# Designing a nanobody against UPF0122 protein E7304_10575

The target is UPF0122 protein E7304_10575 from Lachnospiraceae: MKKIVEQGLLYDFYGELLTEHQRKVYEAAVYDDLSLTEIADEHGISKQGVHDLIKRCTKTMQGYEDRLHMIRRFEAIKENAEELQKLSKNHADISDMELRDKVNTISSNILEELNS

Starting nanobody, numbered sequentially: QVQLQESGGGLVQPGGSLRLSCAASGFTISNYRMSWVRQAPGEGREWVSSIRGILGTIWYADSVKGRFTIARDNVKNTLYLLMDSLKSDDTAVYYCAKGGGLDNPNGKVYWGQGTQVTVSS

All structures and outcomes here are computed predictions, untested by experiment.

## Variant 1

Together, R33K, I54F and N104L are expected to hurt. In the starting design, which is the first template, binder R33 forms salt bridges with target E27 and D32, I54 rests against target L9, and N104 hydrogen-bonds to target D32. The variant has no reliable pose, so the cause is unclear.

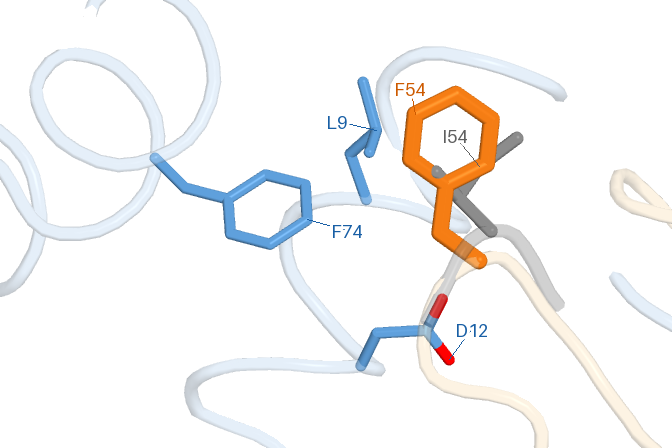
I54F beside target L9, D12 and F74, with the old side chain gray, the new one orange and target residues blue. Here and below, any dashes link polar atoms that lie close in one sampled model; some don't hold up in repeat predictions, and the text doesn't count them.

## Variant 2

Y32F with R52N is expected to hurt greatly. Binder Y32 only grazes the target, whereas R52 lies against target Y11 and Y31 and pairs with target E27. Asparagine cannot keep that salt bridge, but with no dependable pose and two edits, neither can be singled out.

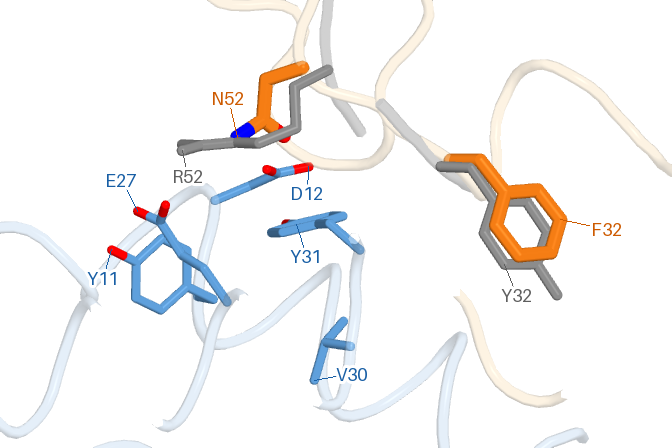
R52N and Y32F, overlaid on the template's pose near target Y11, E27 and Y31.

## Variant 3

Combining I54Y, L55W and Y110N is expected to hurt badly. In the template's CDR2 loop, I54 and L55 cover target L9, F13 and F74, and both hydrogen-bond through their backbones to target D12. Binder Y110 is peripheral. Two large aromatics may overfill this hydrophobic patch, though the variant cannot be placed with confidence.

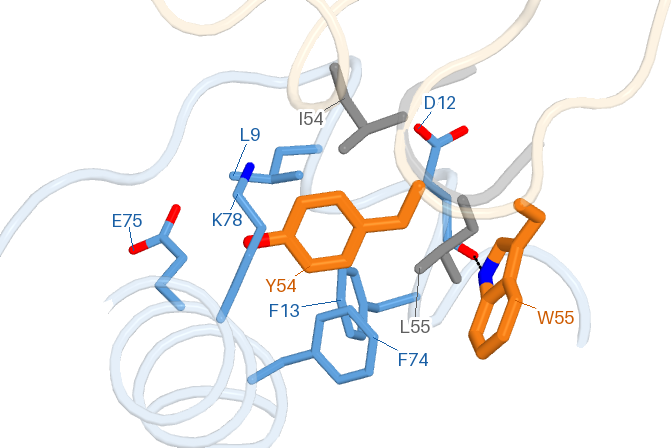
I54Y and L55W beside target L9, D12, F13 and F74.

## Variant 4

N31F, T57R and I58T are expected to make little difference. Binder F31 meets target V5, R57 gains a salt bridge to target E16, and T58 makes no lasting contact. The added contacts do not explain the neutral result, and the template stays.

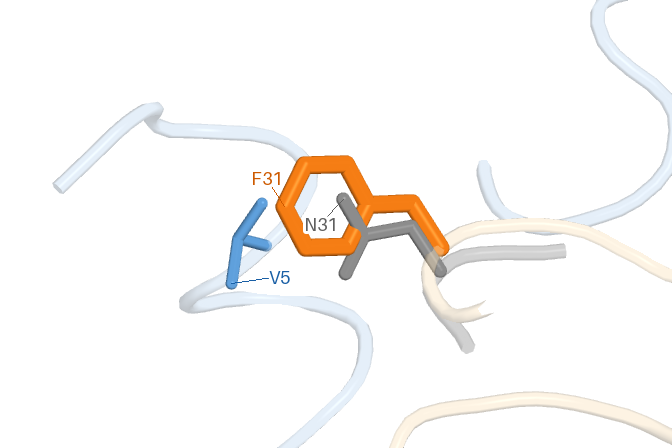
N31F beside target V5.

## Variant 5

The set N31I, I58P and D103S is expected to be neutral. Binder I31 reaches target I4, while S103 gives up the salt bridge to target K24 and P58 stays out of steady contact. A hydrophobic gain may offset an electrostatic loss. These edits are not kept.

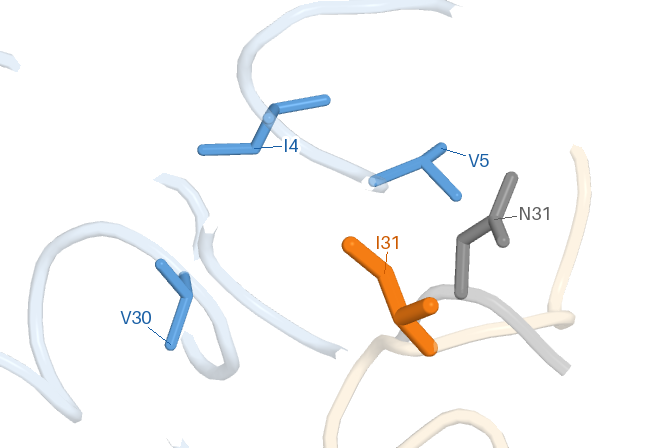
N31I beside target I4, V5 and V30.

## Variant 6

G53L, I54R and G99V are expected to hurt severely, and no trustworthy pose emerges. Arginine puts a charge where binder I54 meets the nonpolar target L9. Both glycines lie close to the target, so larger residues might also crowd it or distort their loops.

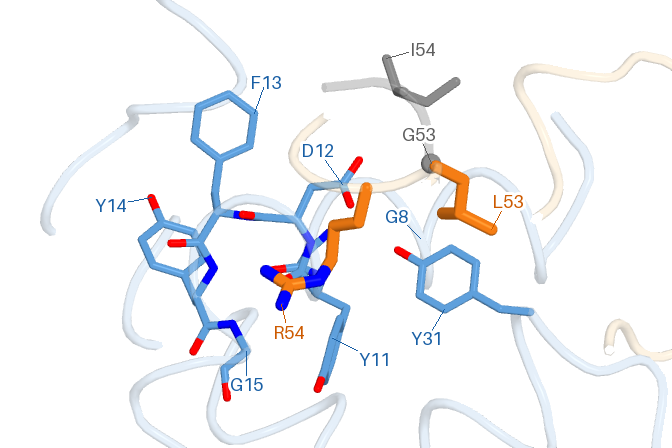
I54R and G53L, overlaid on the template's pose near target G8, D12 and Y31.

## Variant 7

N31I, Y32P and N104R are expected to help. Where binder N104 offers a hydrogen bond to target D32, R104 forms salt bridges with target D32 and E42 and leans on target L34. Its length and positive charge plausibly suit this acidic patch.

Binder I31 settles against target V5 and Y31, while P32 remains marginal. Binder R33 loses its bridge to target E27 but gains a backbone hydrogen bond with target Y31. The contributions cannot be separated, and all three edits enter the template.

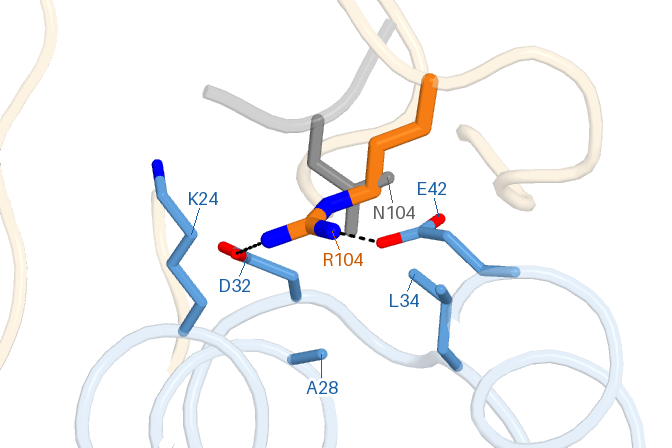
N104R beside target D32, L34 and E42.

## Variant 8

Pairing L55A with R104G is expected to hurt greatly. Alanine is probably too short to replace binder L55 against target F13 and F74, and glycine cannot bridge to target D32 and E42. Trimming both contact points may be why no reliable pose is found.

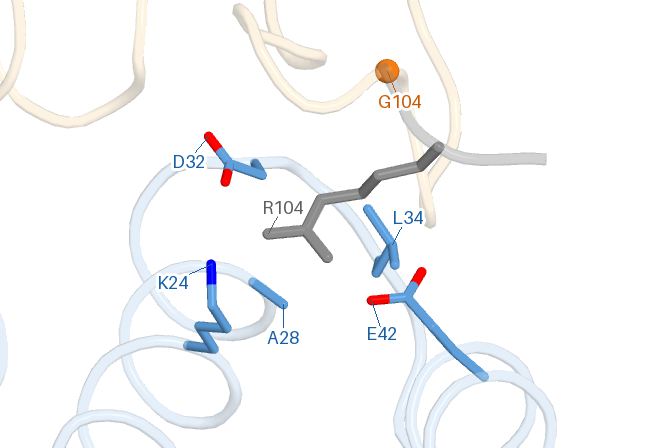
R104G, overlaid on the template's pose near target D32, L34 and E42.

## Variant 9

P32F, L102P and N106G are expected to help. Binder P32 only brushes the surface, but F32 lies against target I4, V30, Y31 and D33. Neither P102 nor G106 steadily touches the target, so the broad nonpolar ring is the likeliest contributor, although a change in CDR3 shape could matter. Binder G100 loses a backbone hydrogen bond to target D32. All three edits join the template.

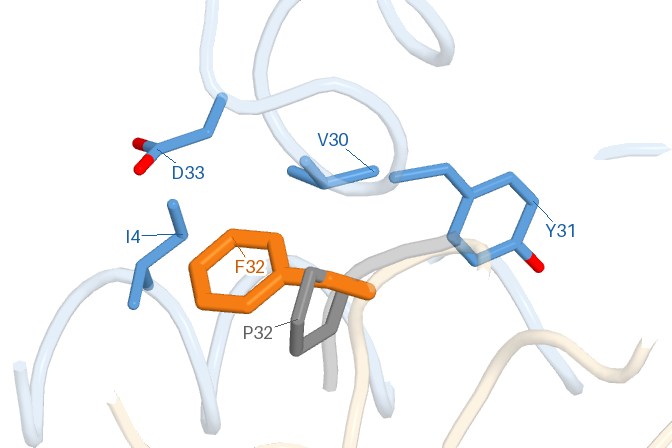
P32F beside target I4, V30, Y31 and D33.

## Variant 10

T28A, F32N and R104D are expected to hurt badly. Binder N32 keeps only a faint contact with target Y31, and D104 puts a negative charge beside target D32, where arginine forms a salt bridge. Lost packing and repulsion probably matter more than binder T28, which hardly reaches target M1.

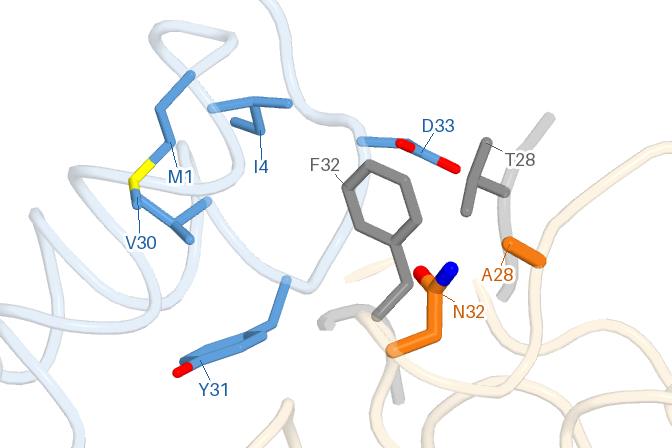
F32N and T28A beside target M1, I4, Y31 and D33.

## Variant 11

I31T with R52H is expected to hurt substantially. Binder I31 packs against target I4 in this template, whereas the smaller, more polar threonine only skims the surface. Binder H52 keeps contact with target Y31 but loses the bridge to target E27, which binder R33 takes up. Weaker hydrophobic packing is one plausible cause.

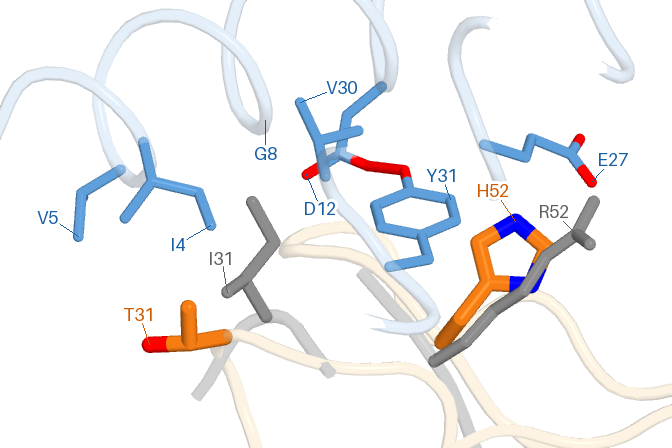
I31T and R52H beside target I4, V5, E27 and Y31.

## Variant 12

I31M and F32T are expected to hurt. Binder M31 still finds a nonpolar partner, target V5 in place of I4. Binder T32 trades the ring's broad packing for a hydrogen bond to the backbone of target Y31, while R33 loses its own bond there. That exchange appears unfavorable.

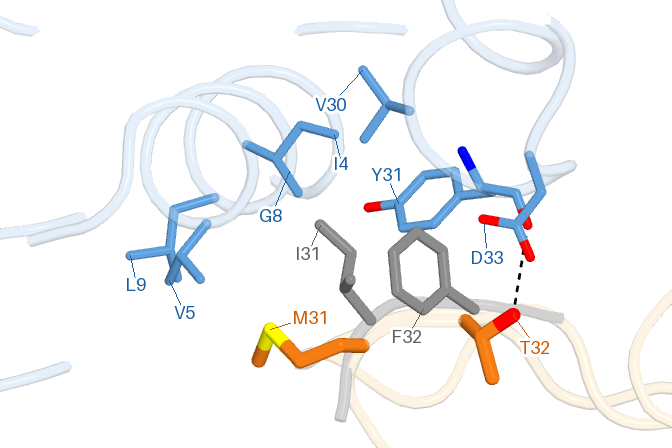
I31M and F32T beside target I4, V5, V30 and Y31.

## Variant 13

Introducing F32T, R33K and L55V is expected to hurt. Binder T32 scarcely meets target Y31, K33 keeps the bridge to target D32 but loses the backbone bond to target Y31, and V55 no longer reaches target F74. Each shorter side chain may contribute.

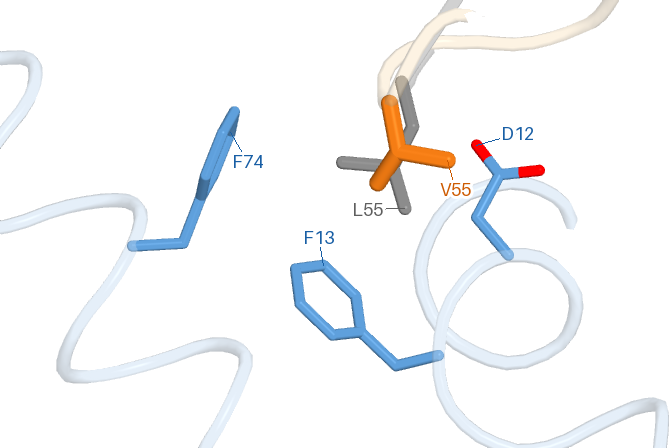
L55V beside target D12, F13 and F74.

## Variant 14

R52N with P105L is expected to help. Binder N52 stays against target Y31 and gives up target E27, which now pairs with binder R33. R33 also packs against target Y31, and binder K108 against target L34, while L105 makes no steady contact.

Both edits enter the template. R52N also appears in the unfavorable variant 2, so its effect may depend on its neighbors, or the accompanying edits may account for the difference.

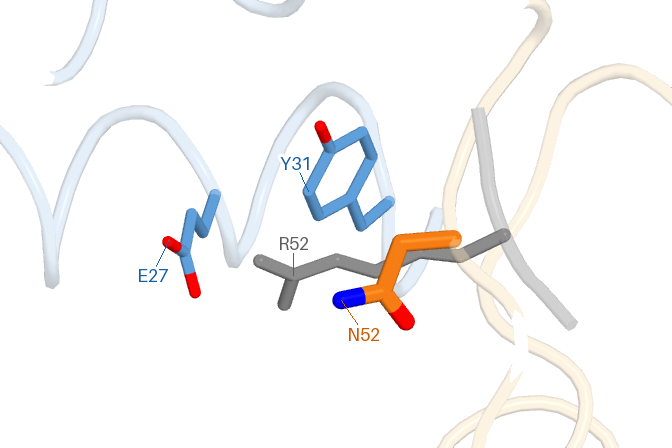
R52N beside target E27 and Y31.

## Variant 15

F32P, L55Q and G107A are expected to hurt severely, leaving no dependable pose. Proline removes the ring covering target I4, Y31 and D33, and glutamine brings a polar amide to target F13 and F74. These seem likelier causes than the edit at binder G107, which only grazes target E42.

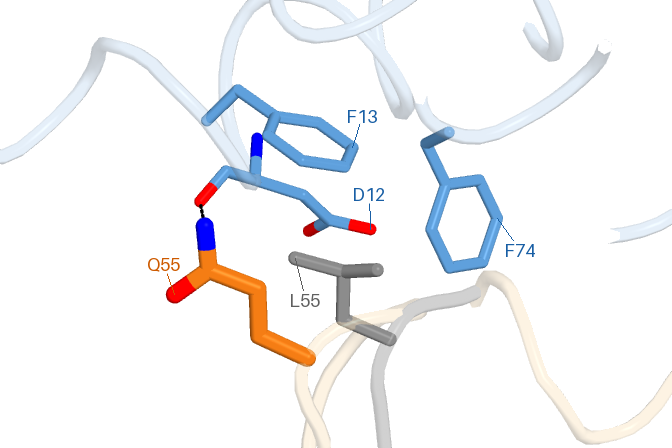
L55Q beside target D12, F13 and F74.

## Variant 16

The combination F32L, G53S and G99V is expected to hurt greatly. Leucine lacks the flat face that binder F32 presents to the target, and the other edits add side chains near target D12 and D32. Crowding or loop strain is possible, as in variant 6, but the pose is too uncertain to tell.

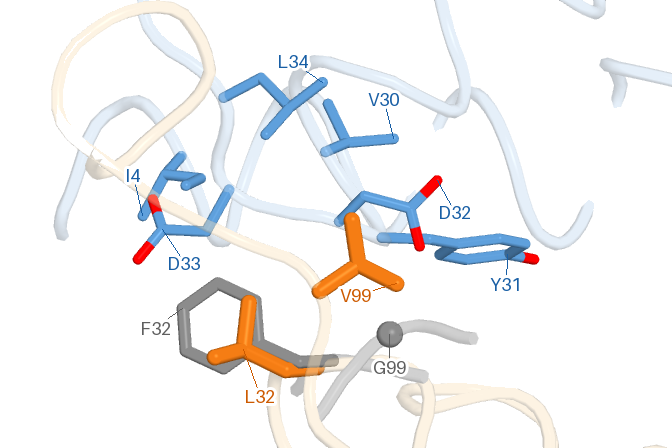
F32L and G99V, overlaid on the template's pose near target I4, Y31 and D32.

## Variant 17

I31L, N52Y and L55V are expected to hurt badly. Binder L31 loosens the contact with target V5, and V55 keeps target F13 and F74 but loses its backbone bond to target D12. Binder Y52 still meets target Y31, while F32 slips off target I4. Shape therefore seems to matter as well as hydrophobicity.

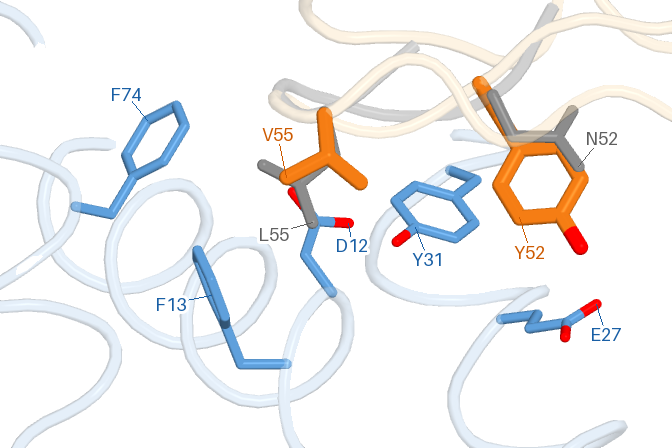
L55V and N52Y beside target D12, F13, Y31 and F74.

## Variant 18

Together, R33Q and L55N are expected to hurt severely, and the variant cannot be reliably placed. Glutamine lacks the charge that pairs binder R33 with target E27 and D32, and polar asparagine is probably a poor match for target F13 and F74.

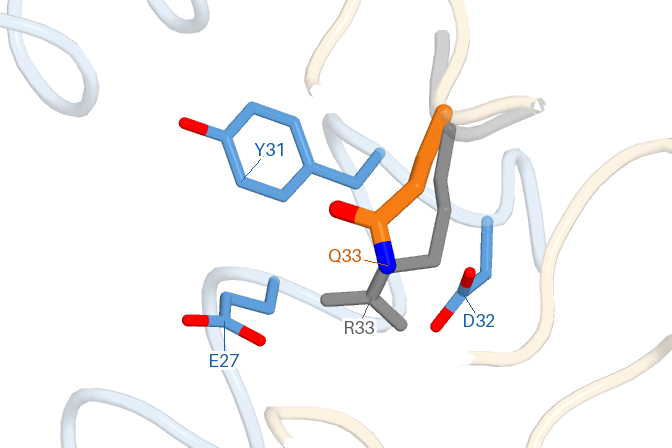
R33Q, overlaid on the template's pose near target E27, Y31 and D32.

## Variant 19

G53D with I54P is expected to hurt greatly. Binder D53 brings a negative charge near target D12. Binder P54 touches target G8 and L9 but lacks the backbone NH that bonds to target D12, and binder L55 loses its corresponding bond. A new hydrogen bond from binder N52 to target Y31 apparently cannot compensate.

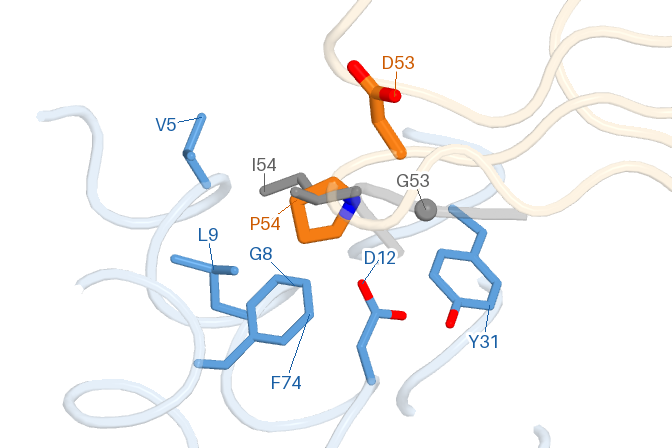
I54P and G53D beside target G8, L9, D12 and F74.

## What the target wants from a binder

The best design is variant 14, which carries N31I, Y32F, R52N, L102P, N104R, P105L and N106G relative to the start. It is predicted to be far better than the starting nanobody, with moderate confidence in its interface.

Final sequence: QVQLQESGGGLVQPGGSLRLSCAASGFTISIFRMSWVRQAPGEGREWVSSINGILGTIWYADSVKGRFTIARDNVKNTLYLLMDSLKSDDTAVYYCAKGGGPDRLGGKVYWGQGTQVTVSS

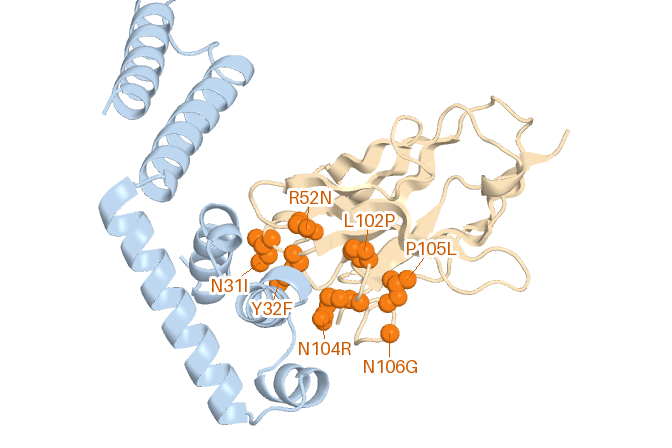
The final complex, with the target pale blue, the binder pale orange and side chains that differ from the start as orange spheres.

The predictions favor well-fitted hydrophobic side chains on two patches. Binder I31 and F32 supply a branched chain and an aromatic ring for target I4, V5 and Y31. Binder I54 and L55 supply aliphatic chains for target L9, F13 and F74, while their backbones bond to target D12.

They also favor positive charges facing the target's acidic residues: binder R33 for target E27 and D32, K98 for target D33, R104 for target D32 and E42, and K108 for target E38. With R33 serving target E27, binder position 52 can be a neutral asparagine.

Because every variant combines edits, what to avoid is inferred. The predictions disfavor small polar residues at binder positions 31 and 32, shorter, polar or bulky aromatic replacements in the 54–55 pair, proline at 54, loss of positive charge at 33 or 104, and side chains added at G53 or G99.